# A minibinder against Echinozoa phospholipase A2

The surface covered by this 75-residue minibinder spans several helices and loops of phospholipase A2 from Echinozoa. It mixes aromatic and aliphatic side chains with asparagines and the exposed backbone of a glycine-rich loop.

Target sequence: MKMIILFLLVGSASFTSSLRARRSVIQFGQMIECVTPLSALTDYNGYGCWCGYGGTGTPLDGTDRCCKTHDECYNALKDSGTCSSWNQIYSESYSFSCYNCDTPSFAISCGSGTSCAVGLCQCDKTAAECFSGETFNSAYRNYNKNNC

Starting binder: MLFKSEEELVELMKEIIEKRGKDHLIIVFSPPGDKKNIIEFYKENGLEKLAEAFEKDPEEFVKEVKKAAKKYFNQ

A model of the two together, with the target as the first chain:
Amino acid sequence: MKMIILFLLVGSASFTSSLRARRSVIQFGQMIECVTPLSALTDYNGYGCWCGYGGTGTPLDGTDRCCKTHDECYNALKDSGTCSSWNQIYSESYSFSCYNCDTPSFAISCGSGTSCAVGLCQCDKTAAECFSGETFNSAYRNYNKNNC
Amino acid sequence: MLFKSEEELVELMKEIIEKRGKDHLIIVFSPPGDKKNIIEFYKENGLEKLAEAFEKDPEEFVKEVKKAAKKYFNQ
């Protein structure tokens, strides 16, 4: 587990029942780490044509389609007015619980909150579940998005 | 290099963890969506060094972030 030693160490004791019961500021990256052996910041960021910033063209594979759908999910929250601004989308915290992480029996449950927070959690949950069901192609890690 | 040094980027990443928590490291340094919306988010939140670096070369921004995350944050 990573350089998160200062506050939210991802250790065995930290991931037990207390995480399940606790409202916390936990985002998409921790969902991804629960359901895949991969990192949002170093594996998915910049993957294919749709993961991370930007997005054009036909998604390269199933993982890339997950990212396109995730981008569209955020767009829908903004366009419907569920989230009032892109600043809110990138800043709003939500709560969720993960269960049975790093197993095939994982589960993600979104907690209560503002309409924007609940929507963001659902977008992120859907994307994390999508990643868990798709192949990660290392050739698409750090893809040159100019080729999209 | 988009930042003055690797140490400058690492310090910015540590500040995000301290002020906003580790999960915001990911959304701040790996934001999805259109470049325009991401740059606006950075500027509205006083993250001008990130806005300038990302605007200049978003592909290099991602590469430098990944290198720092892997080397200093065990990502």

All structures and binding effects here are computed predictions, and none has been measured. Each trial makes two substitutions in the binder and compares the variant with the current lead, which is initially the starting design. Substitutions carry forward only when the variant becomes the lead.

## 1. P32A and F41L

The P32A/F41L variant is predicted to bind far worse, and it cannot be placed reliably on the target. In the lead, binder P32 rests against target Y74 and Y90 and hydrogen-bonds to Y90 through its backbone, while binder F41 lies against target N87 and Y90. Shrinking both probably leaves that tyrosine poorly enclosed.

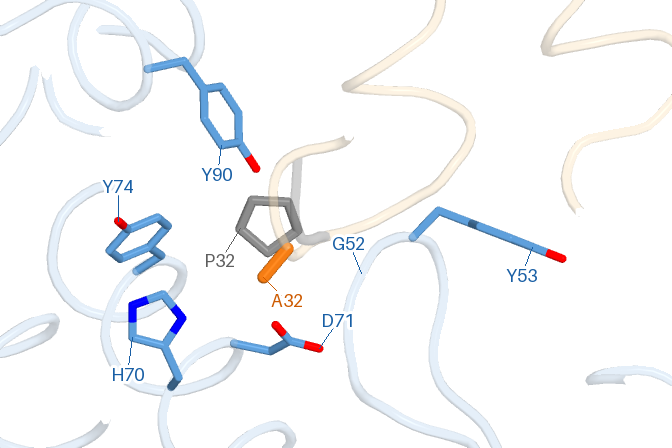
P32A near target Y53, Y74 and Y90, with the old side chain gray, the new one orange and target residues blue. Only one of the repeated predictions is pictured each time, with dashes for its possible hydrogen bonds; the discussion ignores those that don't recur across predictions.

## 2. P31A and D34S

In the P31A/D34S variant, predicted recognition of the target is better, making it the current lead. Both substitutions lie in the loop between binder helices 2 and 3. Alanine keeps proline's contact with target Y90, and serine grazes target G54, whereas aspartate had no steady partner.

The pose shifts: binder I26 gains contact with target I26, P32 reaches target G52, and N37 hydrogen-bonds to target N75. Binder L25 leaves target L41, and hydrogen bonds from D23 to target Q30 and from F29 to target N45 disappear. A more pliable, less charged loop may allow this reseating, though neither substitution can be credited alone.

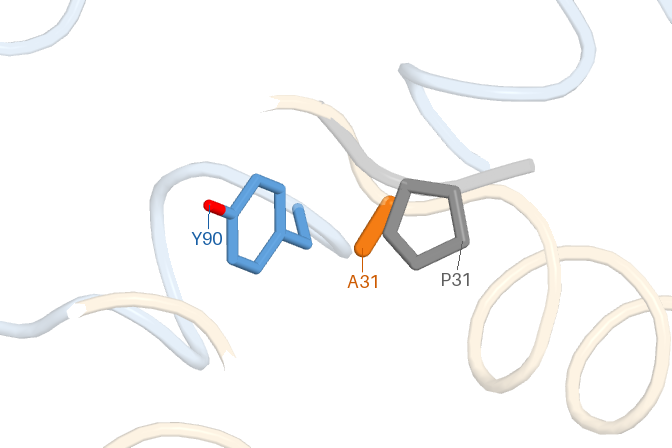
P31A beside target Y90.

## 3. E40V and F41H

Scoring places E40V/F41H far below the current lead in predicted binding, with no dependable pose. In the lead, both helix 3 residues touch target W86, and F41 also covers target N87 and Y90. Histidine's smaller, more polar ring may suit this aromatic patch poorly, and valine is also less favorable in a helix.

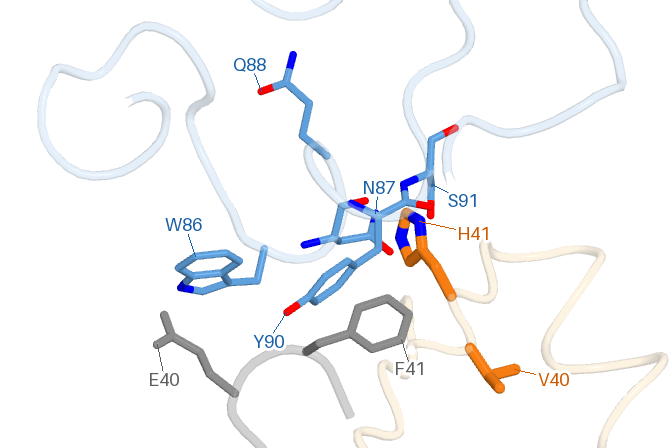
E40V and F41H near target W86, N87 and Y90, with the variant laid onto the earlier design's pose.

## 4. H24F and I27V

H24F and I27V give a binder predicted to be better than the current lead, which it replaces. In helix 2, histidine only brushed target R23, whereas phenylalanine settles against it, plausibly because aromatic faces pair well with arginine. Valine keeps isoleucine's contacts with target R23, I26 and Y90 and adds V25. The backbone hydrogen bond from binder F29 to target N45 also returns. Either substitution could supply the gain.

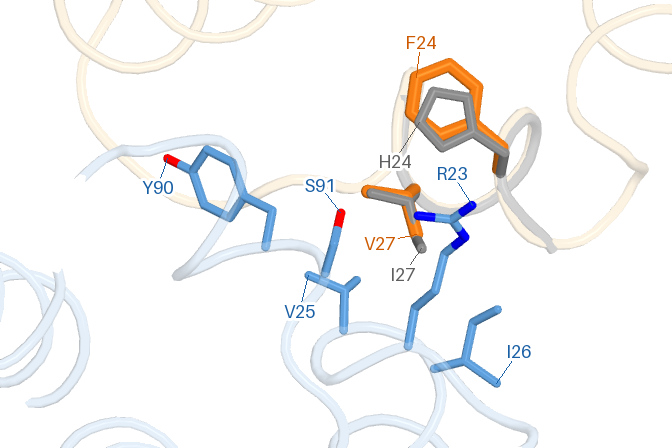
H24F and I27V with target R23, V25, I26 and Y90.

## 5. D23S and K35E

The binder bearing D23S and K35E is expected to engage the target far less tightly than the current lead. Position 23, in helix 2, trades target I26 for V25. Position 35, in helix 3, moves from a glancing touch to fuller contact with target Y53. Binder F24 and V27 both lose target R23, and binder I26 loses target L41. Binder S30 and K66 gain contacts, which apparently cannot offset the disturbance to helix 2.

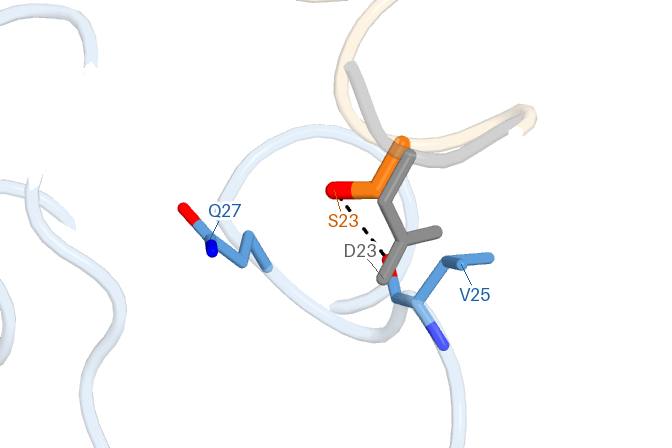
D23S near target V25 and Q27, with the old binder laid onto the new pose.

## 6. F29P and P32F

Predicted binding after F29P and P32F is far weaker, and the pose is uncertain. In the lead, binder F29 bonds to target N45 through its backbone, and P32 fits among target G52, Y74 and Y90. Proline could distort the end of helix 2, while phenylalanine may overfill the space at 32.

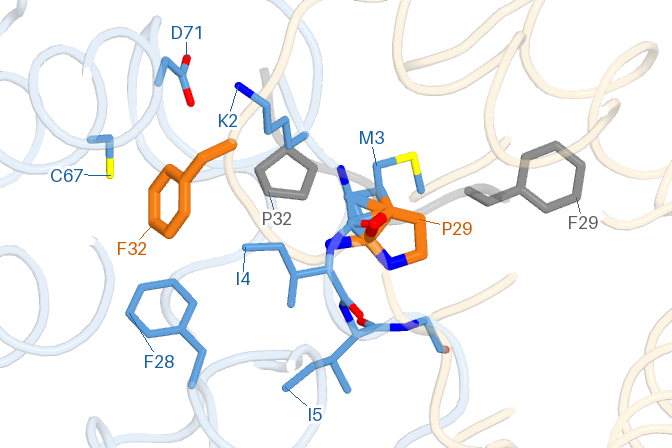
F29P and P32F with target residues including F28, C67 and D71.

## 7. F29D and E59R

The F29D/E59R variant binds worse, according to the prediction. Aspartate barely reaches target N45, losing the backbone bond. In helix 5, binder E59 lay against target N144 and K145 and bonded to the latter's backbone; arginine bonds to the backbone of target N142 and Y143 instead. Hydrogen bonds form elsewhere, but binder V27 loses target I26, P32 loses target Y74, and K66 loses its bond to target N45. The new polar contacts seem an inadequate exchange.

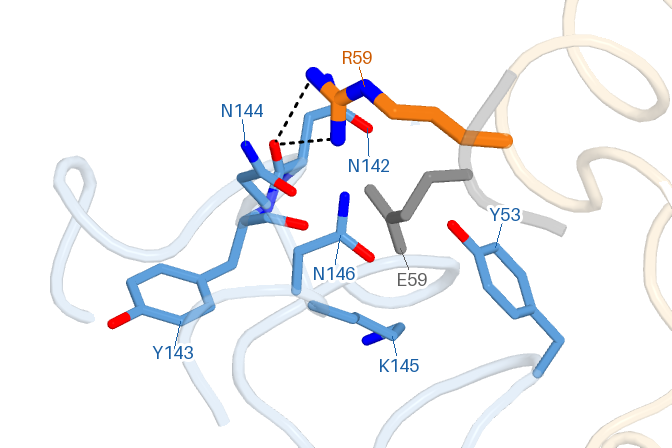
E59R beside target Y53 and N142 through N146.

## 8. R20Y and A31P

With R20Y and A31P, modelled recognition is far poorer. Tyrosine removes a like-charge pairing between binder helix 1 and target R23, and bonds to that residue through its backbone. The restored proline still touches target Y90. However, binder I26, V27 and F29 lose their links to target L41, V25 and N45, respectively. A stiffer loop may unseat helix 2, although R20Y could also be responsible.

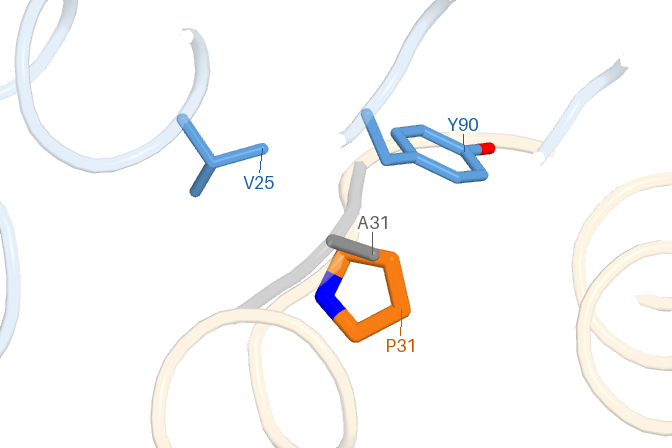
A31P beside target V25 and Y90.

## 9. A31M and P58N

A31M/P58N scores far below the current lead in predicted binding. Methionine keeps the loop's contact with target Y90, asparagine keeps helix 5 against target Y53, and binder N37 gains a hydrogen bond to target W86. These contacts do not explain the drop.

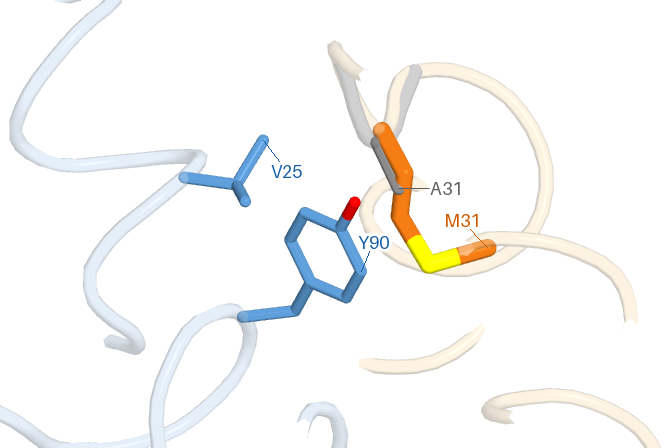
A31M beside target V25 and Y90.

## 10. S34G and E59R

S34G with E59R is predicted to make a poorer binder than the current lead. Glycine, like serine, just skims target G54. Arginine touches and hydrogen-bonds to target N144 but gives up target K145. Binder I26 loses target I26, P32 loses target Y74, and the F29 backbone bond disappears. Both E59R variants fall short, which suggests that a positive charge is unwelcome near the target's lysine.

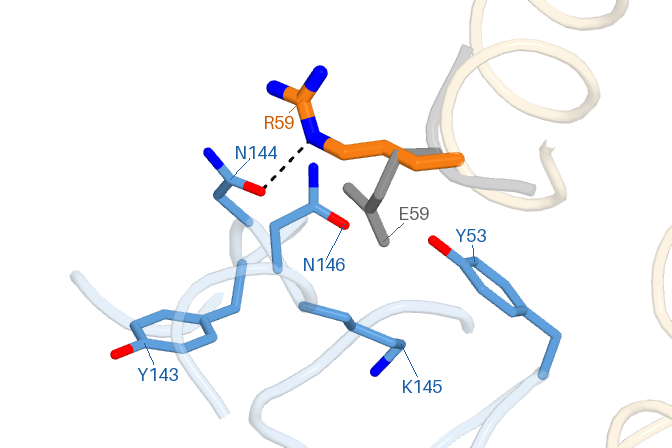
E59R with target Y53, Y143, N144 and K145.

## 11. R20P and E40M

The binder bearing R20P and E40M is modelled as engaging far less tightly, without a trustworthy pose. The substitutions remove the like charge near target R23 and replace the glutamate lying against target W86. Proline may disrupt helix 1, outweighing any electrostatic relief, but the effect of methionine cannot be separated.

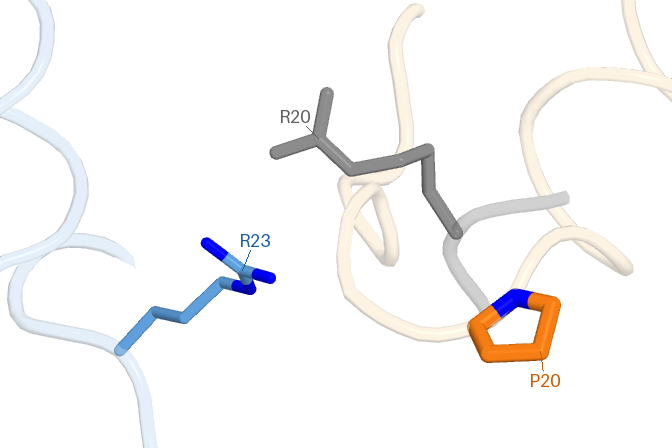
R20P near target R23, with the variant laid onto the earlier design's pose.

## 12. I38A and E40Q

After I38A and E40Q, computed binding is far weaker and the binder's placement is unresolved. In the lead, these helix 3 residues meet target Y53 and W86, respectively. Glutamine keeps glutamate's shape, so losing isoleucine's nonpolar bulk seems the likelier cause, although every variant altered at position 40 fares badly.

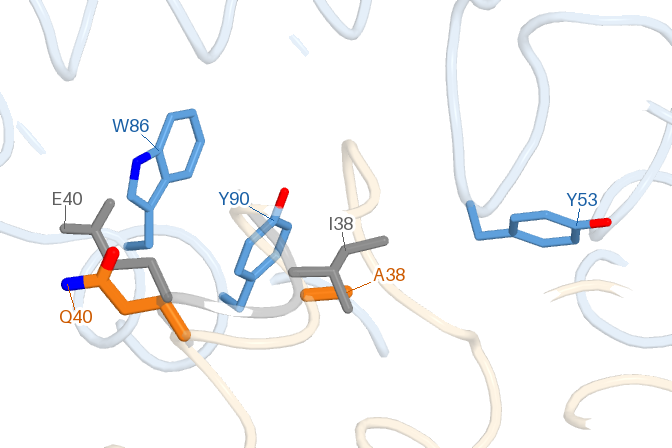
I38A and E40Q with target Y53, W86 and Y90.

## 13. F41Y and P58S

The F41Y/P58S variant is predicted to bind about equally, so the current lead stays. Tyrosine preserves the contacts with target W86, N87 and Y90, and serine still meets target Y53, though binder I26 loses target L41. Set beside the leucine and histidine variants, this suggests that position 41 needs a six-membered aromatic ring.

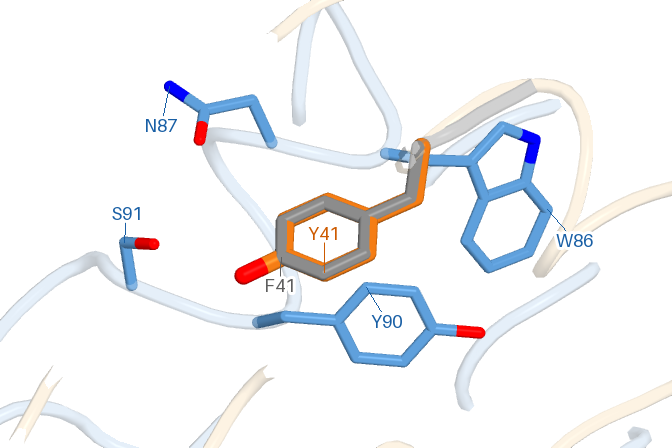
F41Y with target W86, N87, Y90 and S91.

## 14. I38K and E44D

In the I38K/E44D variant, predicted recognition is far poorer. Lysine still touches target Y53 but brings a charge to a formerly nonpolar contact. Aspartate, also in helix 3, loses glutamate's hydrogen bond to the target N87 backbone, probably because it is too short. The binder's F29 backbone bond goes too.

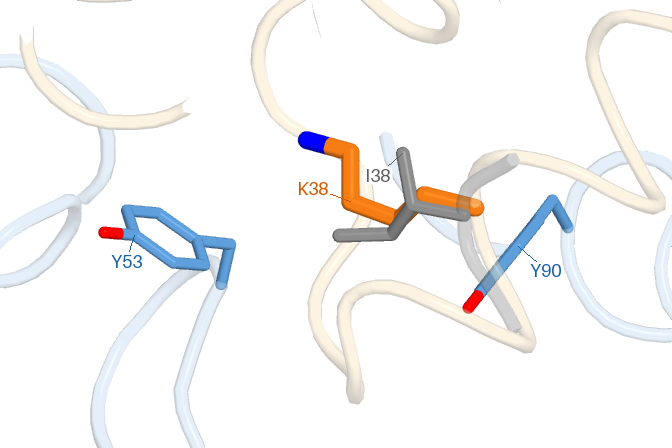
I38K beside target Y53 and Y90.

## 15. P32D and E59K

Predictions place P32D/E59K far below the current lead and yield no convincing complex. Aspartate introduces charge where proline nestled among target G52, Y74 and Y90. Lysine reverses the charge beside target K145. Either could plausibly upset docking.

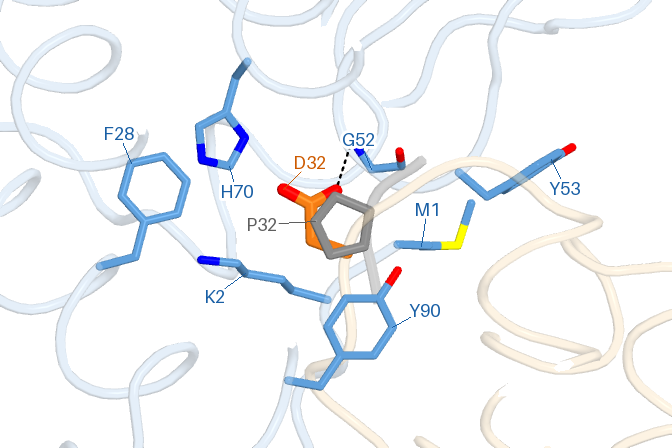
P32D with target residues including G52, Y53, H70 and Y90.

## 16. E59K and K66L

E59K with K66L gives a binder expected to be far poorer than the current lead. Lysine at 59 loses target K145 and only grazes target Y53 and N144. Leucine cannot make the hydrogen bonds that binder K66 formed with target N142 and the N45 backbone, and it finds no stable partner. Binder P32 also loses target Y74, and the F29 bond disappears. Helix 5 appears to have lost its polar anchoring.

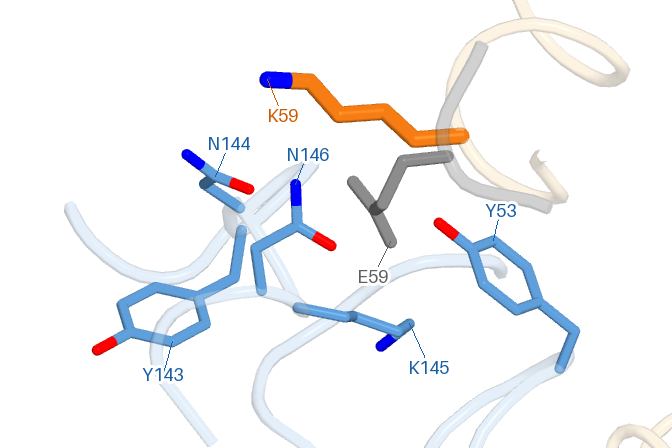
E59K with target Y53, N144 and K145.

## The resulting design

The best design comes from trial 4 and carries H24F, I27V, P31A and D34S. It is predicted to bind far better than the starting design, with a confidently modelled interface.

Final binder: MLFKSEEELVELMKEIIEKRGKDFLIVVFSAPGSKKNIIEFYKENGLEKLAEAFEKDPEEFVKEVKKAAKKYFNQ

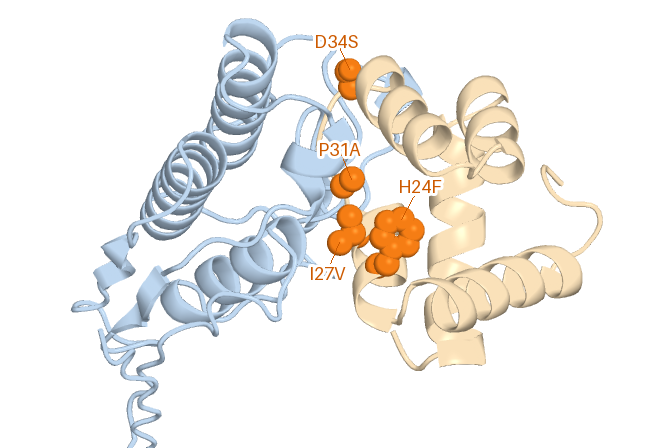
The whole final complex, with the target pale blue, the binder pale orange and side chains that differ from the start as orange spheres.

## What this target wants

Because substitutions come in pairs, preferences at single positions remain inferences. The predictions favor close contact with the target's aromatic residues: binder P32 against Y74 and Y90, nonpolar I38 against Y53, and phenylalanine or tyrosine at 41 against W86, N87 and Y90. They favor small residues in the binder loop, with A31 and S34 flanking P32 and G33, the latter bonding backbone to backbone with target G52 and G54. In helix 2, aromatic F24 suits target R23, and compact V27 suits target V25, I26 and Y90.

Around this core, the predictions favor long polar side chains: binder E40 beside target W86, E44 reaching the target N87 backbone, E59 at target K145, and K66 bridging target N45 and N142. They disfavor replacing P32, shrinking or charging I38, putting a positive charge at 59, enlarging residue 31, and introducing proline at 20 or 29. Extra hydrogen bonds alone are a poor guide, since several variants gain them and are still predicted to bind more weakly.